Designing a minibinder against a Pseudomonas HTH regulator

A tryptophan, flanked by methionine and valines on a helix, is the landmark of this binding site. It belongs to our target, a putative Pseudomonas transcriptional regulator with an HlxR helix-turn-helix motif. Every structure here is computed, and every binding outcome is judged from those modelled interfaces rather than measured.

Target sequence: MGILHALGVYGTMRHAEIKRQMRGVTQRMLTKTLRSLERDGLLIRREFGEVPPRVEYELTPLGMGLLVRMSPVWTWVVENVDDIRKARRAFDSQVDQKPSWQVPTPMAVDSEVP

Starting binder, 75 residues: SPPRRRRRFLFTLLVLFLRFARSQFRAKFGPNAVPVDVDYDKYDPDDPTDEDLEELMELILDAGEKTKRALAAAA

The binder has two helices joined by a long loop. Its first helix lays F17 and F20 against that tryptophan, the target's W74. The loop passes the target's M29 and K32, and the second helix meets the target's D82, R85 and R88. Each variant edits the binder and is compared with the baseline, the best design so far.

1. Up, down or flat: where does predicted binding go after R to Q at position 19? Prediction: up, by a large margin. In the binder's first helix, R19 rests against the target's M22, while Q19 touches both M22 and G2. Elsewhere, binder F11 gains contact with target M29, binder Y40 reaches target V25, and binder D44 forms a salt bridge with target K32. A shorter, uncharged side chain plausibly fits this spot better and lets its neighbours settle. This variant becomes the baseline.

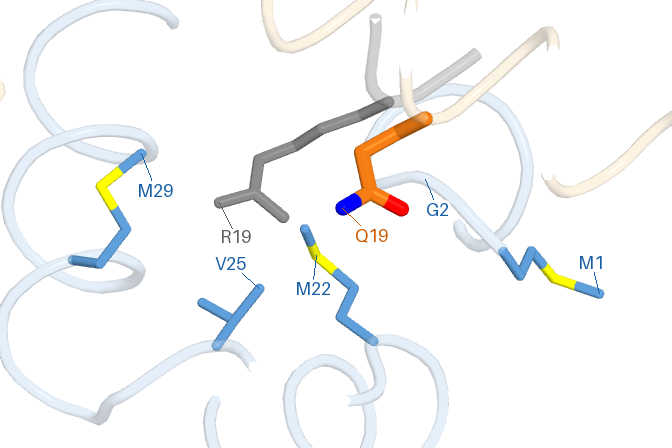
R to Q at position 19 near target G2 and M22, with the old side chain gray, the new one orange and target residues blue. Dashes in these pictures mark polar contacts in a single prediction; the text counts only contacts that most of the models share.

2. What verdict would you give R to K at position 26 together with E to T at position 58? Prediction: neutral, with binding about flat. In the first helix, R26 only grazes the target's M1, and K26 makes no lasting contact. In the second, T58 gives up the salt bridges from E58 to the target's R85 and R88. These bridges seem dispensable, although a new hydrogen bond from binder S23 to the backbone of target G2 may compensate. The baseline stays.

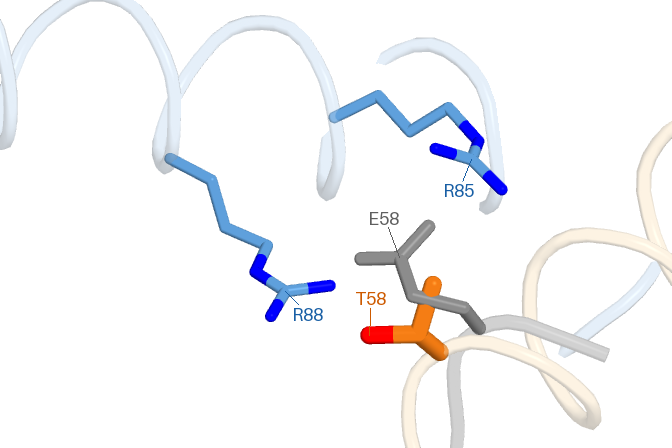
E to T at position 58, with target R85 and R88.

3. Do F to N at position 17 and D to E at position 41 leave predicted affinity intact? Prediction: no, it drops. F17 lies against the target's V73, W74 and V77, whereas the small, polar N17 reaches only M70. In the loop, E41 keeps the hydrogen bond to target T26 and adds contact with M29. Lost hydrophobic packing at 17 is the likelier cause, though the edits are not tested separately. Neither is kept.

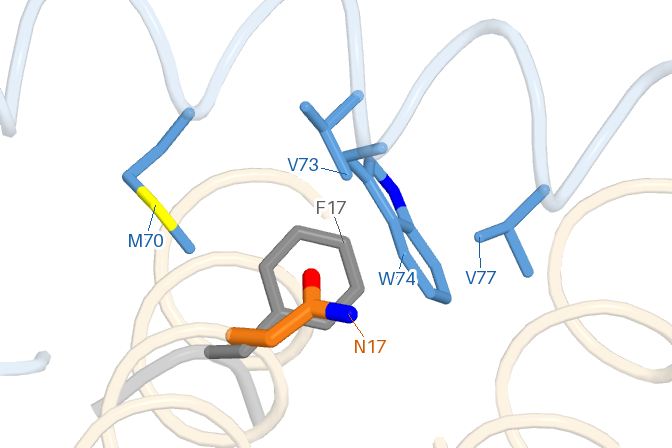
F to N at position 17, with target M70, V73, W74 and V77.

4. With F to Y at position 20 and R to K at position 69, would the modelled binder lose grip? Prediction: no, its grip stays about the same. Y20 meets the same target residues as F20, namely L67, M70, S71 and W74, so there appears to be room for a hydroxyl on the ring. In the second helix, K69 loses the salt bridge that R69 makes with target D82, at no evident net cost. The baseline is unchanged.

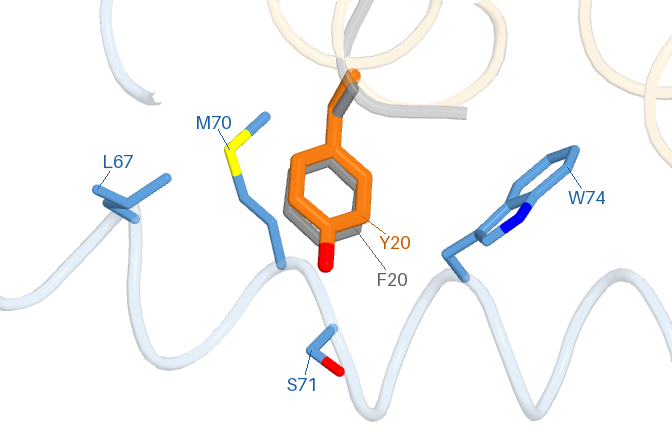
F to Y at position 20, with target L67, M70, S71 and W74.

5. Could M to E at position 57 give a tighter predicted hold? Prediction: no, the hold stays similar. M57, in the second helix, has no lasting contact with the target, and E57 only brushes its R88. The charges are complementary, but so glancing an encounter probably adds little. We keep M57.

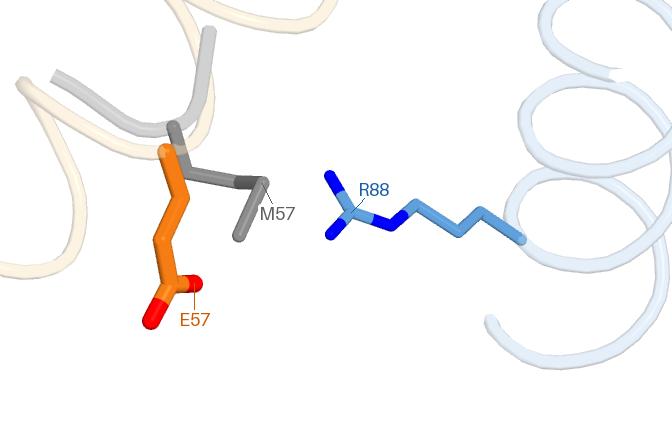
M to E at position 57, with target R88.

6. Does I to H at position 60 improve predicted binding? Prediction: no, it is a regression. From the second helix, I60 grazes the target's W74, and H60 grazes both W74 and V77. Small contacts appear elsewhere, while binder D46 loses its salt bridge with target R35. These changes do not clearly explain the decline; perhaps a polar ring sits poorly at the edge of a hydrophobic patch. I60 stays.

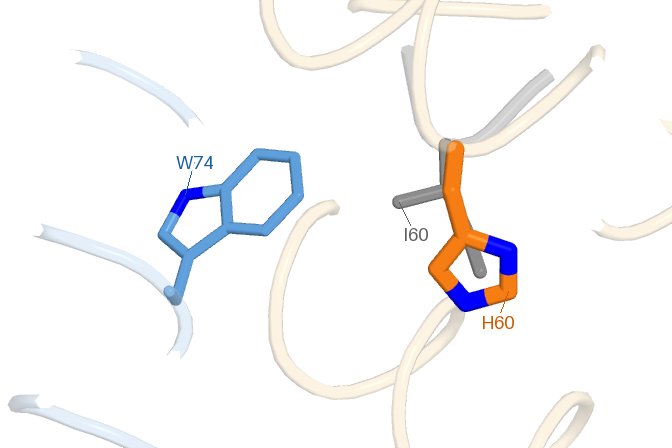
I to H at position 60, with target W74.

7. Is predicted binding up, down or flat after D to E at position 46? Prediction: flat. In the binder's loop, D46 forms salt bridges with the target's K32 and R35. The longer E46 keeps the bridge to R35 and still leans on K32, though without the charge pairing. Either acid seems to serve beside this basic patch, and the baseline stands.

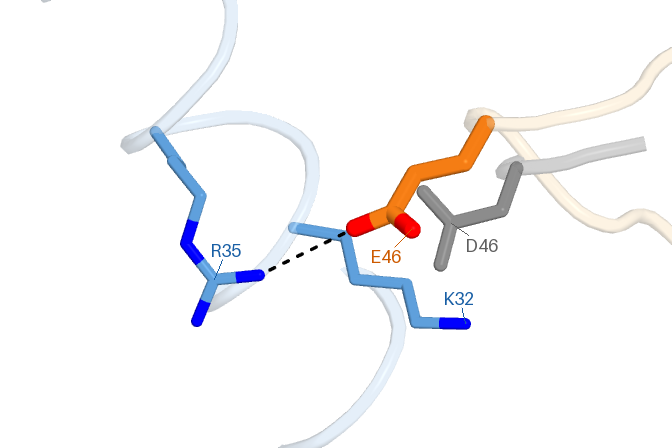
D to E at position 46, with target K32 and R35.

8. What is your verdict on F to M at position 20? Prediction: unfavourable, as binding goes down. M20 still touches the target's M70, S71 and W74, but it misses L67. Binder Q24 also loses contact with target W74, and binder K68 with target V78, despite gains elsewhere. Since tyrosine is tolerated here, we can infer that a flat ring fills this space better than a flexible hydrophobic chain. We retain F20.

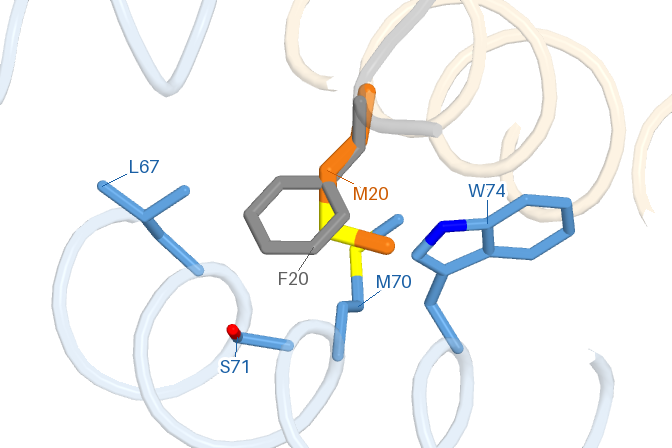
F to M at position 20, with target L67, M70, S71 and W74.

9. Does predicted affinity remain intact with Q to R at position 19 and F to W at position 20? Prediction: no, it falls steeply. The baseline's Q19 touches target G2 and M22, and its F20 lies among target L67, M70, S71 and W74. The variant finds no reliable placement, so we cannot read its contacts. Restoring R19 undoes the earlier gain, but the starting design does dock with R19, which suggests that W20 is also too bulky. Both edits are discarded.

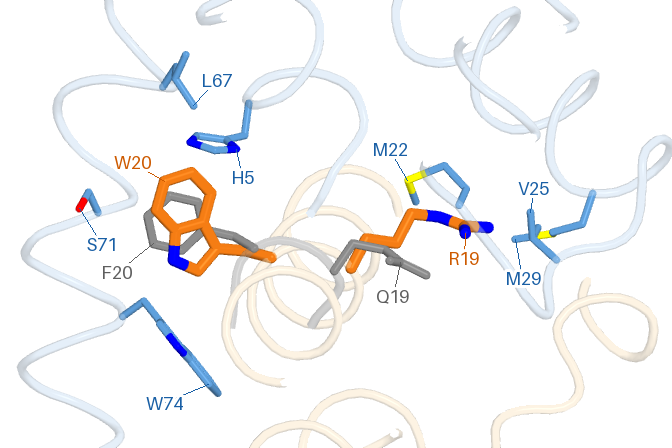
F to W at position 20 and Q to R at position 19, with target residues including M22, L67, S71 and W74.

10. Would R to E at position 5 and G to A at position 64 loosen the modelled grip? Prediction: no, the grip tightens. Early in the first helix, R5 has no stable partner, but E5 pairs with the target's R39, and binder R8 gains a salt bridge to target D40. In the second helix, G64 hardly reaches the target, whereas the methyl of A64 nestles against its W74, V77, V78 and V81. Alanine also favours a helix more than glycine does. Either edit could be responsible, and both enter the baseline.

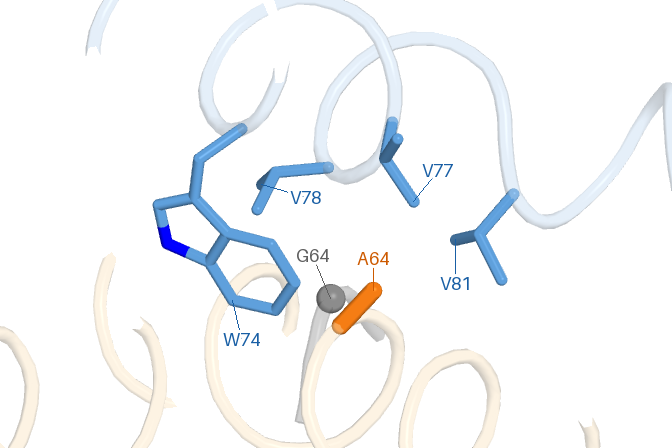
G to A at position 64, with target W74, V77, V78 and V81.

11. On this baseline, could M to E at position 57 tighten the predicted hold? Prediction: no, the hold is similar. M57 still lacks a target partner, and this time E57 forms a salt bridge with the target's R88. Water competes for exposed charges, which may be why the new pair brings no clear benefit. The edit is not kept.

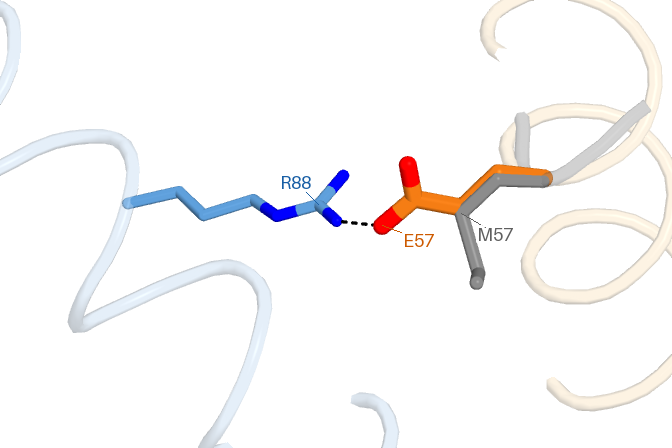
M to E at position 57, shown beside target R88.

12. Is D to E at position 37 an improvement in modelled binding? Prediction: no, binding is neither better nor worse. Neither acid makes lasting contact with the target from this loop position, so the extra methylene presumably has nothing to act on. We keep D37.

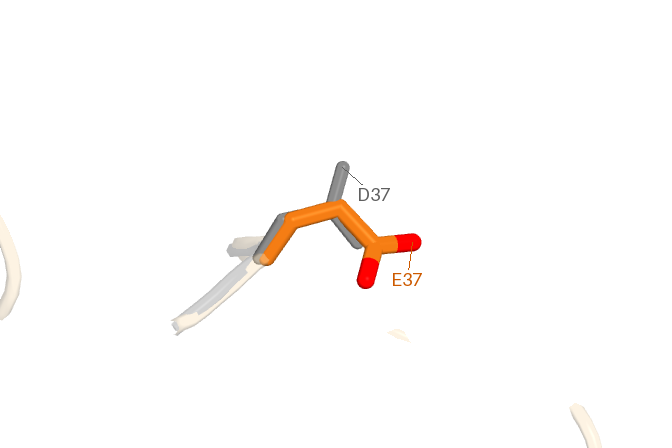
D to E at position 37, with no target residue close enough to draw.

13. Up, down or flat in the model: V to E at position 34 with L to R at position 71? Prediction: flat. Neither original residue engages the target. E34, in the loop, just brushes target R23, and R71, in the second helix, just brushes target V78. Binder R22 gains a hydrogen bond to the backbone of target R23, but these fringe contacts apparently count for little. The baseline holds.

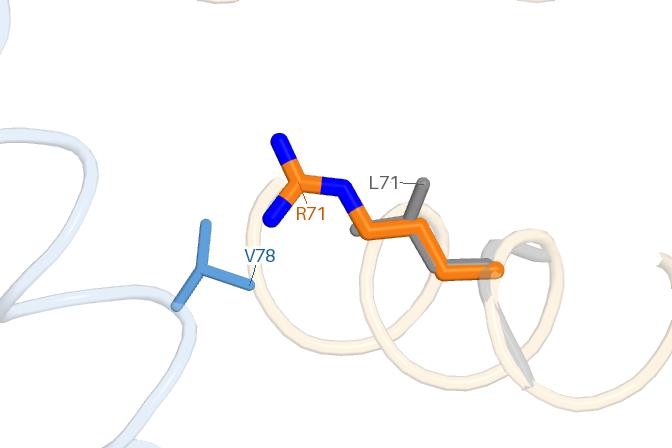
L to R at position 71, with target V78.

14. What verdict would you give F to N at position 11 plus N to G at position 32? Prediction: favourable, as binding goes up. In the first helix, N11 surrenders the contact of F11 with target M29, and in the loop, G32 drops a faint touch on target R23. The gains lie elsewhere: binder T12 hydrogen-bonds to target S36, binder L16 meets target M70, and binder S23 bonds to the backbone of target G2. Other contacts with target M22 and M29 disappear. The helix may be seating differently, but the contacts do not settle why this helps or which edit matters. Both are carried forward.

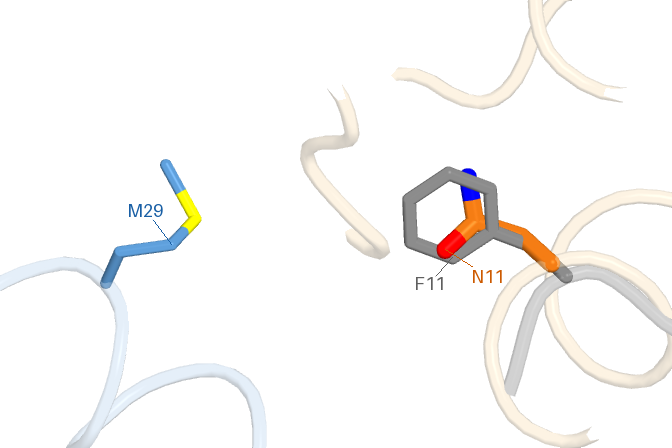
F to N at position 11, with target M29.

15. Does Q to M at position 24 leave predicted affinity intact? Prediction: yes, it is about the same. Both side chains lie against the target's W74 from the first helix. They are similar in length, and reach may matter more here than polarity. Q24 stays.

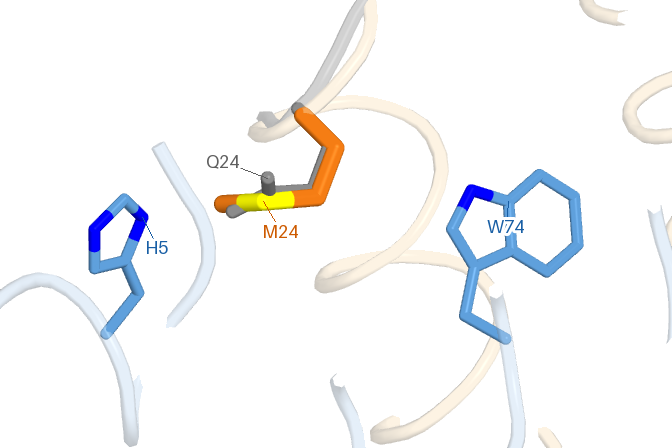
Q to M at position 24, with target H5 and W74.

16. With E to R at position 5 and Q to W at position 19, would the modelled binder lose grip? Prediction: yes, its grip loosens greatly. R5 replaces the salt bridge to target R39 with a close approach of two positive charges. W19 lies against target I3, M22 and T33, but loses the hydrogen bond from Q19 to the backbone of I3. Repulsion and extra bulk could both contribute, and we cannot divide the blame. Neither edit is kept.

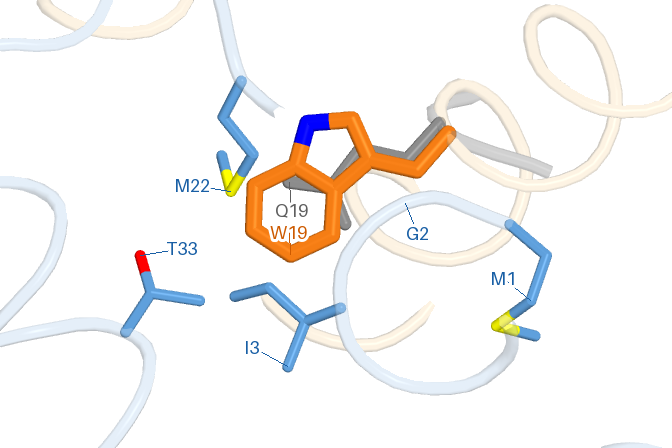
Q to W at position 19, with target residues including G2, I3, M22 and T33.

The best design overall is variant 14, predicted to bind far better than the start. It carries E5, N11, Q19, G32 and A64, and its modelled interface is confident.

Final binder: SPPRERRRFLNTLLVLFLQFARSQFRAKFGPGAVPVDVDYDKYDPDDPTDEDLEELMELILDAAEKTKRALAAAA

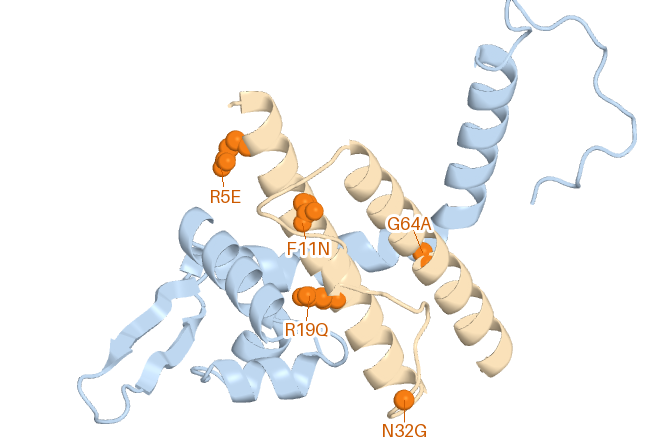
The final complex, with the target pale blue, the binder pale orange and side chains that differ from the start as orange spheres.

So what does this target want? The predictions favor hydrophobic cover around its W74: phenylalanine at binder position 17, phenylalanine or tyrosine at 20, and isoleucine over histidine at 60. They favor glutamine at 19, beside the target's G2 and I3, which is the clearest gain from a single edit. Alanine at 64 against the target's valines and glutamate at 5 facing its R39 are favored as a pair, as are N11 and G32.

The predictions argue against methionine at 20 and arginine at 19. Variants with asparagine at 17, tryptophan at 19 or 20, or arginine restored at 5 also fare worse, though each carries another edit. Acids in the binder's loop complement the target's K32, but adjusting charges there or near its R85 and R88 barely shifts predicted binding. Attend first to the fit around the target's W74 and at binder position 19.